# Side-chain mutations in a minibinder against a PH domain-containing protein

The target was a PH domain-containing protein from Morganellaceae.

Target sequence: MIDYKKCNKEQLKYEFERLAALSKYKPTFGVFDIFSKLPDLLNINEQPLCVNAGLVKSNVWLVVPTDLRLIFIHKKPGFLHKKIESSFISYENITSVDSSSGFTGGKIIISTAGMKYEINKLRKDSVSPLVSTILNRKHNTETQKKPDIESASQDDLLLKLEKLGELKEKGILTEEEFKEQKARLIS

Starting binder sequence: NKEEEKMKEIEDNLYELDIMEAYMIEIINFIASGLEGWDEEALEQMEKLINYYKETVEKLKKALQ

Modelled complex:
């Protein structure tokens, strides 16, 4: 776990390159300058998972999925790196993620109830890892926040109970551990 | 293979040009707005972009040969 608010410029540049590599994004001119504003936007324990960059209407946008939410960072048009704007999207508010790739670059469209975010000119190789990261977090958020979803909760519960039974049969869990975990799932 | 590596290099350089052109458009819009006027920082950034643009075009030319 990295405390990005305590990183100096060299440490932050190292983290930028590491996060870019996790989504197969090869950094280019000027993108780190935008990324350098990310520490001010993060919550204390929030960890970015990868970083990507593309265009929204000829404006450079960073796409940064974190363990908590999806962050967009971009320059305010007409202010030459002097003003940064950001948007924060909770994973549970994302209704769909659409993507495509062509010779001239990749595209993603992230839809919410009130807005669509279309990012164009992504590096082609980086589109799939970015989309997978977002969808995996969206799925994990839904499974963790299902106190009221009866039918989806029942299917998820059955899968978890089946897995617990496998662990007990394999001798990985004792009878007492199995009963404890089963009681947690049913309660 | 050699064709896939060539295509990937072309695609990488096209991405670089797209990003640098977006920054060039931003600088032009800043200058044209007249709100803060022209300053040496904007011109210096444009010169840096022009140099990187030229280098990227040369890489693209070599990849297309």
């Amino acid at each position: 776990m990295i405390d990005y608010k305590k990183c100096n410029k060299e440490q932050l540049k190292y983290e930028f390159e590491r996060l870019a590599a996790l989504s197969k994004y090869k950094p280019t001119f000027g993108v780190f300058d935008i990324f350098s504003k990310l520490p001010d936007l993060l919550n204390i324990n929030e960890q970015p998972l990868c970083v990507n960059a593309g265009l929204v209407k000829s404006n450079v946008w960073l796409v940064v999925p974190t363990d908590l939410r999806l962050i967009f960072i971009h320059k305010k048009p007409g202010f030459l790196h002097k003003k940064i704007e950001s948007s924060f999207i909770s994973y549970e508010n994302i209704t769909s993620v659409d993507s495509s790739s062509g010779f001239t670059g990749g595209k993603i469209i992230i839809s919410t109830a009130g807005m669509k975010y279309e990012i164009n000119k992504l590096r082609k190789d980086s589109v799939s890892p970015l989309v997978s990261t977002i969808l995996n977090r969206k799925h994990n958020t839904e499974t963790q926040k299902k106190p009221d979803i009866e039918s989806a909760s029942q299917d998820d519960l059955l899968l978890k109970l089946e897995k617990l039974g496998e662990l007990k049969e394999k001798g990985i869990l004792t009878e007492e551990e199995f009963k404890e975990q089963k009681a947690r799932l049913i309660s | 293979n050699k064709e896939e590596e060539k295509m990937k290099e072309i695609e990488d350089n096209l991405y670089e040009l797209d990003i640098m052109e977006a920054y060039m458009i931003e600088i032009i819009n800043f200058i044209a707005s007249g709100l803060e006027g022209w300053d040496e920082e904007a011109l210096e950034q444009m010169e840096k972009l022009i140099n990187y643009y030229k280098e990227t075009v040369e890489k693209l030319k070599k990849a297309l040969q």

All structures and changes in binding described here were predicted by computation, and none was measured.

1. The first variant carried Y52->E, and the verdict was a large predicted loss of binding. In the starting design, Y52 on the binder's second helix lay against F29 in a target loop. With glutamate there, no reliable complex could be modelled. A charged carboxylate is a poor partner for a phenyl ring, which suggested that F29 needed nonpolar cover. The starting design remained the current lead.

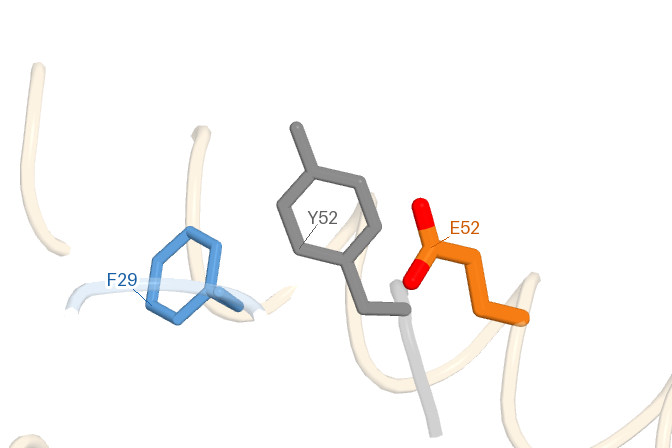
Y52->E is shown beside target F29, with the old side chain gray, the new one orange and target residues blue. In every panel, a dashed line is a polar contact in that particular model; only those that persist from model to model count as bonds in the text.

2. With K48->A, the binder was expected to bind less tightly. K48, on the second helix, had made no consistent contact with the target, whereas alanine touched target F29. Elsewhere, binder Y15 lost its hydrogen bond and packing with target Y25, and binder I19 parted from target V60. These distant losses may have outweighed the new contact, although their cause was unclear. The mutation was dropped.

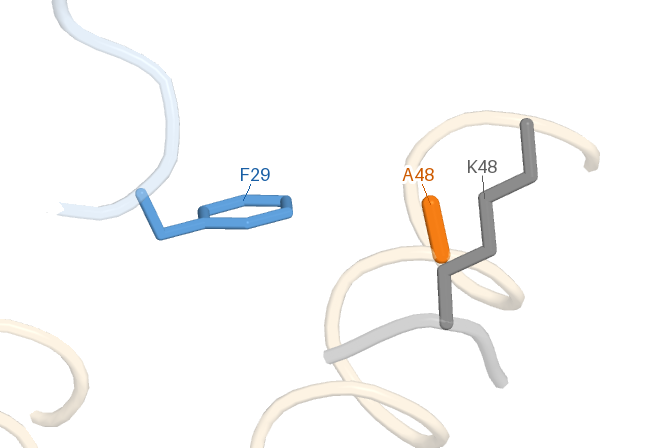
Binder mutation K48->A is shown with target F29.

3. Examined in silico, K8->E/D18->S/Y23->P looked like a severe downgrade. On the binder's first helix, K8 and D18 had formed salt bridges with target D125 and K121, respectively. Y23 had rested on target F29, G30 and V60 and hydrogen-bonded to the G30 backbone. The variant gave no dependable structure of the complex and was discarded. Charge reversal, charge removal and a helix-breaking proline were all plausible causes, but they could not be separated.

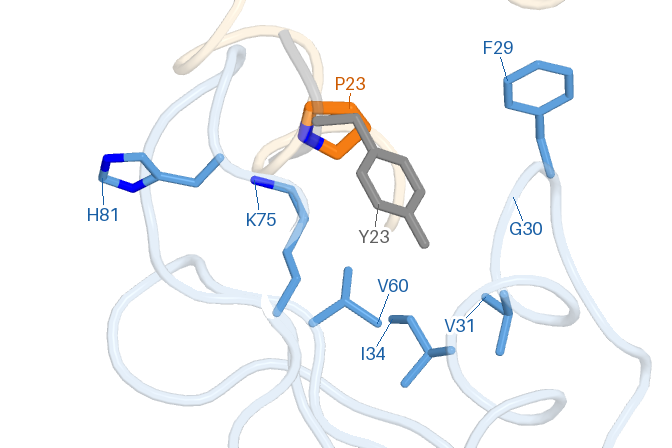
Y23->P is shown among target residues including F29, G30 and V60.

4. Against the current lead, the E16->L variant lost heavily on predicted affinity. E16, on the first helix, had packed against and hydrogen-bonded to target T28 while forming a salt bridge with target R123. Leucine could supply neither polar interaction, and the binder could no longer be placed with confidence. The position appeared to need a polar, probably acidic, group, and glutamate was retained.

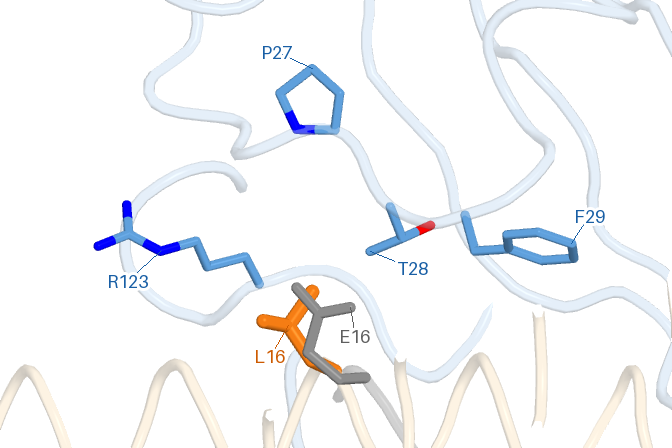
E16->L is shown near target T28 and R123.

5. In the Y15->W variant, modelled recognition of the target was poorer. Y15, on the first helix, had nestled among target Y25, T28, K121, L122 and R123, hydrogen-bonding to Y25 and the A53 backbone. Tryptophan kept much of the packing but replaced those bonds with one to the K121 backbone. The binder shifted, gaining contacts with target K75 and F79 while its E16 lost both polar links. The larger ring probably fitted only by displacing its neighbours, so tyrosine stayed.

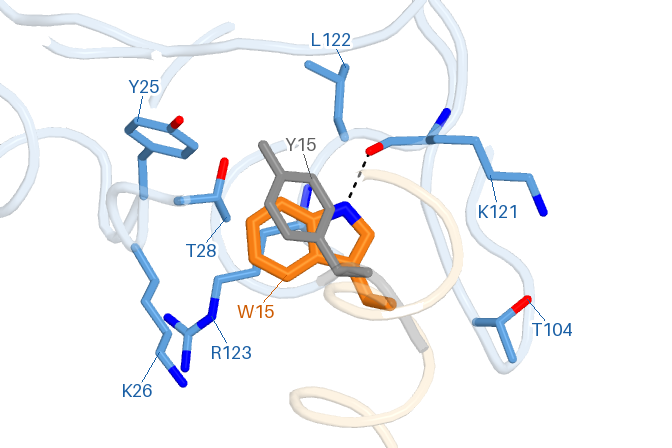
Y15->W is shown with target residues including Y25, T28, K121 and R123.

6. Relative to the current lead, I19->Y was likely to be detrimental to binding. I19, on the first helix, had touched target T28, L55 and V60. Tyrosine kept these contacts and added hydrogen bonds to the target backbone at A53, G54 and K121. However, binder Y15 lost its own bond to A53 and its hold on target Y25. The two tyrosines seemed to compete for one site, so extra contacts at one position did not improve the whole. The variant was set aside.

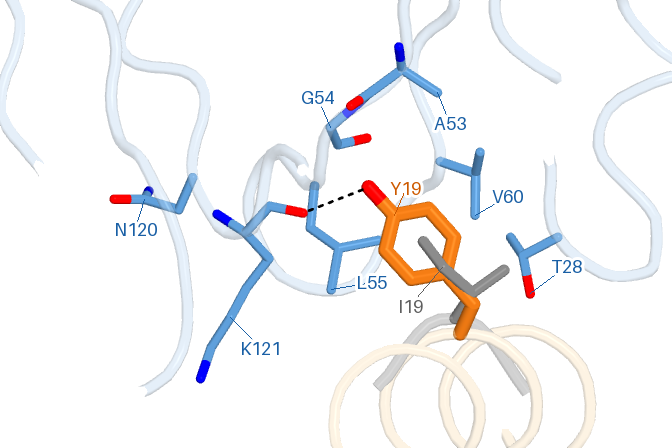
I19->Y is shown with target residues including A53, G54, L55 and K121.

7. For E16->D, the verdict was a predicted gain in binding. Aspartate preserved the hydrogen bond to target T28 and the salt bridge to target R123, although it no longer packed on T28, and binder A22 lost touch with target L55. The contacts alone did not explain the gain; a shorter side chain may have paid less to immobilize the same carboxylate. Together with the leucine result, this argued for an acid here. The variant became the current lead.

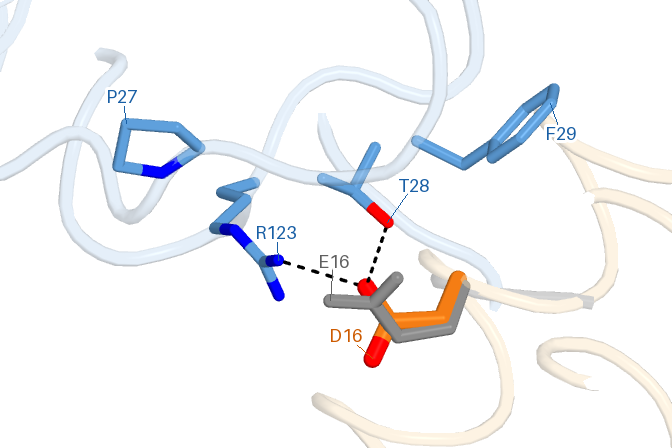
E16->D is shown near target T28 and R123.

8. With Y23->Q added, the binder was expected to bind more tightly. Glutamine gave up the ring's packing on target F29 and V60, stayed against G30, and moved the backbone hydrogen bond from G30 to F29. Binder D16, I19 and F30 gained contacts with target T28, G54 and F79, respectively, while binder Y15 left T28. A slimmer side chain that still bonded to the loop backbone may have let the first helix settle better. This mutation was also carried forward.

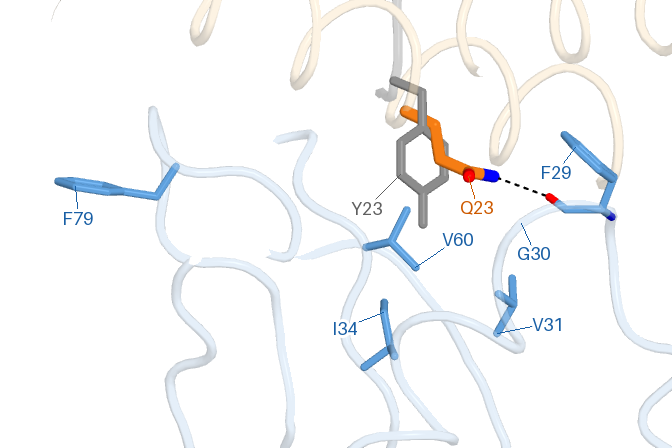
Y23->Q is shown with target residues including F29, G30 and V60.

9. Q45->E looked like a downgrade in silico. In the current lead, Q45 on the second helix lay against target F29. Glutamate lost that contact and brought a negative charge close to target D33, while binder I19 lost contact with target G54. Because glutamine and glutamate are nearly the same size, repulsion was the likeliest explanation. Glutamine was kept.

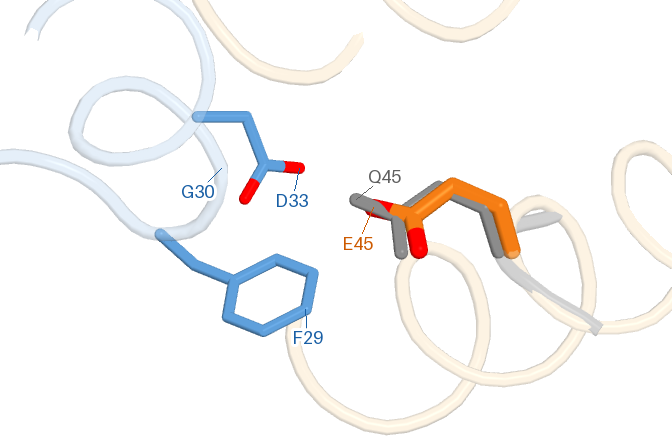
Q45->E is shown beside target F29, G30 and D33.

10. The L49->N variant fell behind the current lead on predicted affinity. Leucine on the second helix had packed against target F29, but asparagine only grazed it. Binder Q45 also lost F29, and binder I19 and Q23 lost target G54 and G30, respectively. As at position 52, a polar replacement seemed ill suited to covering the ring, and it was not adopted.

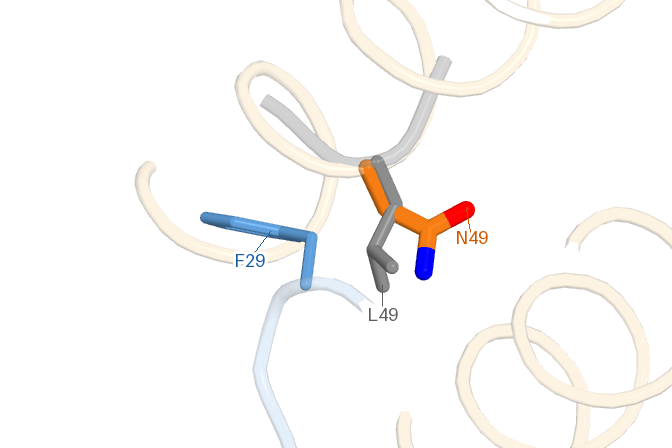
Binder mutation L49->N is shown with target F29.

11. In the D12->Q/D16->T/K48->R variant, predicted recognition of the target was far poorer. In the current lead, D12 on the first helix formed salt bridges with target K26 and R123, D16 engaged target T28 and R123, and K48 now rested on target F29. No credible bound arrangement emerged for the variant, which was rejected. Removing both acids facing R123 was a reasonable suspect, although no mutation was tested alone.

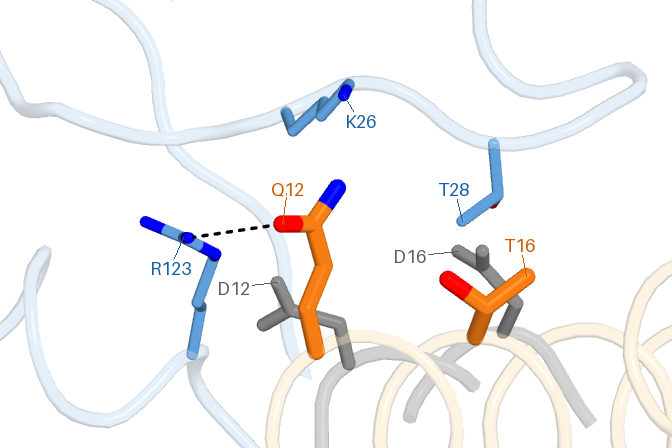
D12->Q and D16->T are shown with target K26, T28 and R123.

12. Y15->D/F30->V/K48->I was predicted to be strongly detrimental to binding. Y15 had occupied its site beside target Y25, F30 on the first helix had covered target G78, F79 and L80, and K48 had touched target F29. The modelled complex became too uncertain to interpret, and the lead was unchanged. Aspartate could hardly replace the broad packing of Y15, but the combined result did not establish which mutation was responsible.

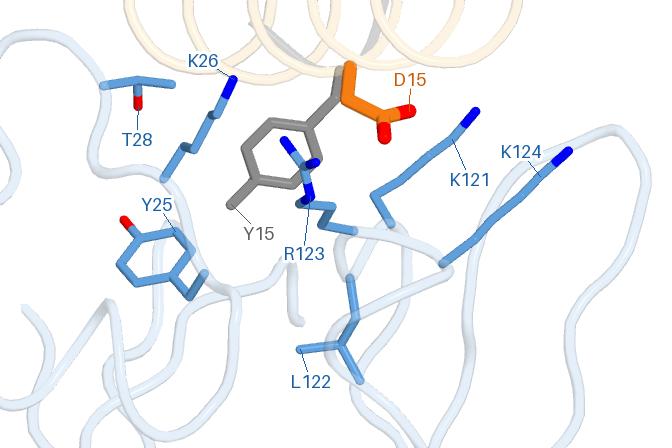
Y15->D is shown among target residues including Y25, K121, L122 and R123.

13. The verdict on I19->M/F30->V/W38->Q was a predicted gain. Methionine kept the contacts of isoleucine with target T28, G54 and L55 and also reached A53 and V60; unlike tyrosine, it left the hydrogen bonds of binder Y15 intact. Valine still covered target G78, F79 and L80. On the second helix, W38 had lacked a stable contact, whereas glutamine touched target F79 and hydrogen-bonded to the G78 and L80 backbone. The binder shifted, with E26 gaining a salt bridge to target K75 and D39 losing one to target K82. No single mutation could be credited, but F30->V was evidently tolerable in this company. All three entered the current lead.

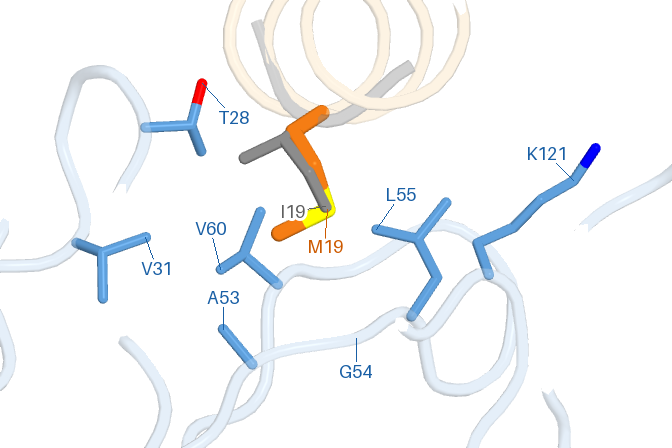
I19->M is shown with target residues including T28, A53, G54, L55 and V60.

14. With E41->V, the binder was expected to bind more weakly. E41, on the second helix, had packed against target L80 and formed a salt bridge with target K82. Short, uncharged valine did neither. Binder E26, S33 and E36 also lost contacts with target V60, G78 and F79, respectively, despite small gains elsewhere. Both the reach and the charge of glutamate probably mattered, and it was retained.

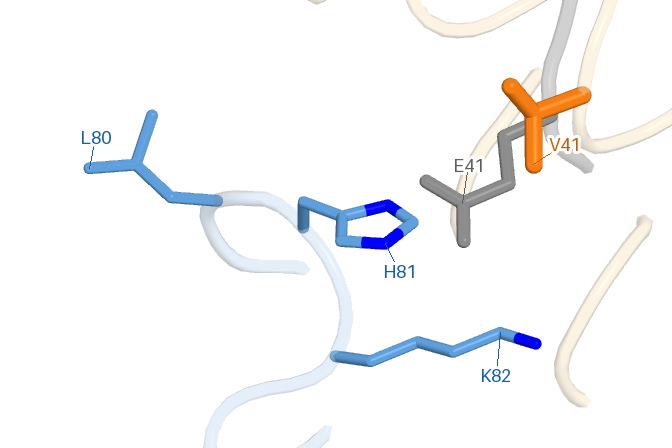
E41->V is shown beside target L80, H81 and K82.

15. In silico, D39->V looked essentially neutral. Neither side chain at this second-helix position made lasting contact with the target in the shifted complex. Binder Q45 gained a hydrogen bond to target D33, while binder A22, S33 and E36 each lost a contact. These changes apparently balanced or mattered little, and the current lead stood.

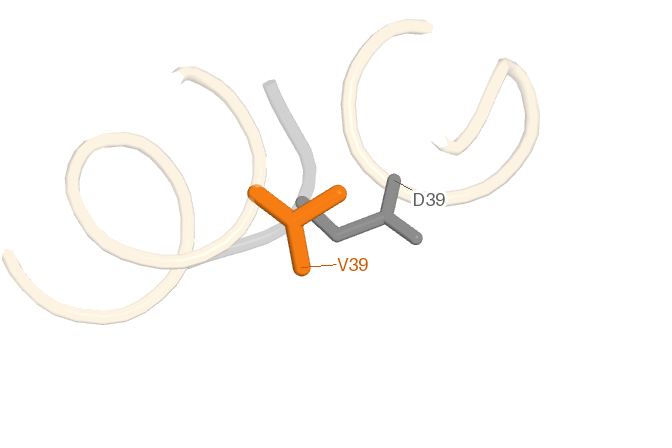
D39->V is shown with no target residue near enough to be drawn.

16. Against the current lead, the E26->S/E41->V/Q45->E variant lost on predicted affinity. E26, on the first helix, had paired with target K75 and hydrogen-bonded to the V60 backbone. E41 had held target L80 and K82, and Q45 now only brushed target F29 and D33. None of the replacements engaged the target consistently, and binder S33 and Q38 lost their bonds to the target G78 backbone. The last two mutations had each been unfavorable alone, so the effect of serine remained unknown. None was kept.

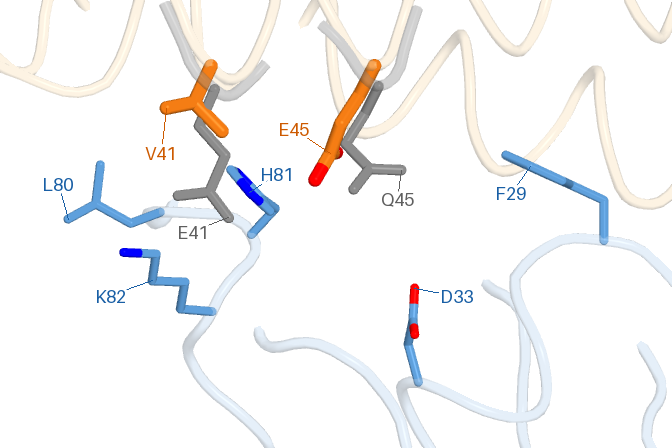
E41->V and Q45->E are shown with target residues including F29, D33, L80 and K82.

17. In the D18->V/A22->V/Q45->N variant, modelled recognition was much poorer. D18 had formed a salt bridge with target K121, A22 on the first helix had sat against target L55, and Q45 had been marginal. No trustworthy complex was obtained, and the variant was discarded. The lost charge pair, crowding at L55 or the weaker helix preference of all three replacements could have contributed.

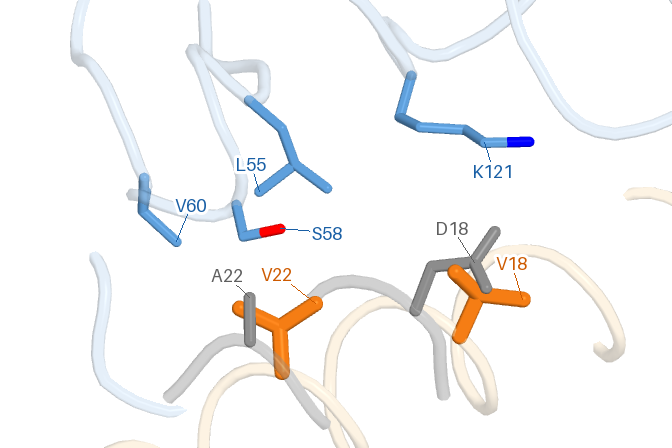
A22->V and D18->V are shown with target L55, S58, V60 and K121.

18. E26->F/N29->G/E41->K was likely to be detrimental to binding. Phenylalanine lay along target K75, K76 and P77 but lacked the salt bridge and hydrogen bond of E26. Glycine on the first helix, like asparagine before it, scarcely reached target G78. Lysine lost the contacts of E41 with target L80 and K82, and binder V30 slipped off target G78 and F79. Losing two salt bridges was a plausible cause, though glycine could also have loosened the helix. The lead was unchanged.

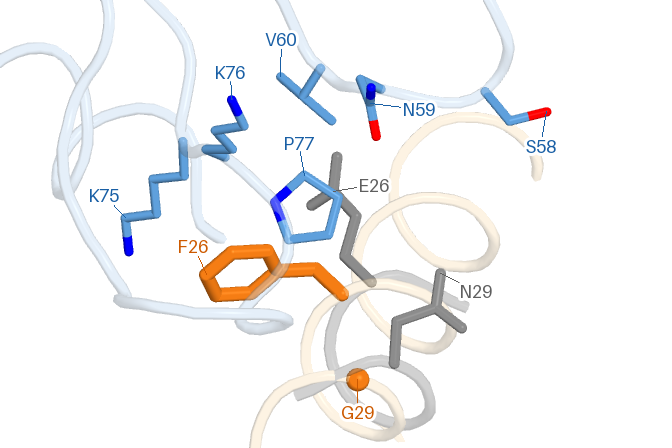
E26->F and N29->G are shown near target residues including V60, K75, K76 and P77.

The best design was variant 13, which carried E16->D/I19->M/Y23->Q/F30->V/W38->Q relative to the start. It was predicted to bind far better than the starting design, with a confidently modelled interface.

Final binder sequence: NKEEEKMKEIEDNLYDLDMMEAQMIEIINVIASGLEGQDEEALEQMEKLINYYKETVEKLKKALQ

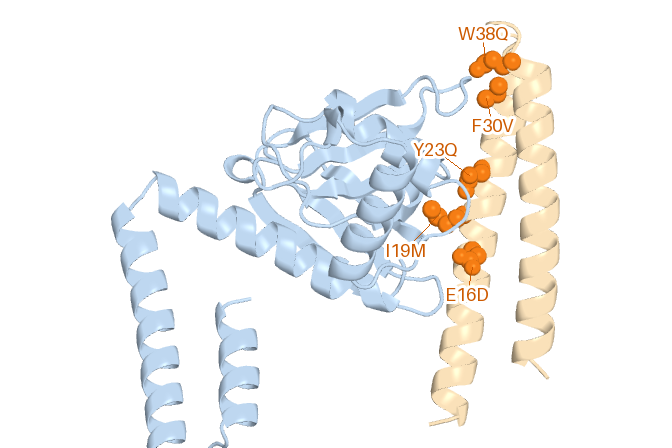
The final complex is shown with the target pale blue, the binder pale orange and the side chains that differ from the start as orange spheres.

The predictions favored a first helix anchored by tyrosine at binder position 15, beside target Y25, and by an acid at 16, preferably aspartate, facing target T28 and R123. Glutamine was preferred to tyrosine at 23, where it bonded to the target backbone. Flexible, nonpolar methionine at 19 and valine at 30 suited the surfaces around target L55 and F79, and glutamine at 38 reached the loop backbone, although these three were supported only as a set.

On the second helix, the predictions favored leucine at 49 and tyrosine at 52 to cover target F29, lysine over alanine at 48, and glutamate at 41 to meet target K82. Binder acids at 12, 18 and 26 complemented target R123, K121 and K75, but were changed only in combinations. The mutations to avoid were those that put bulkier rings at 15 or 19, replaced the cover of F29 with small polar or acidic groups, placed a negative charge near target D33, or removed the acids facing the target's basic residues.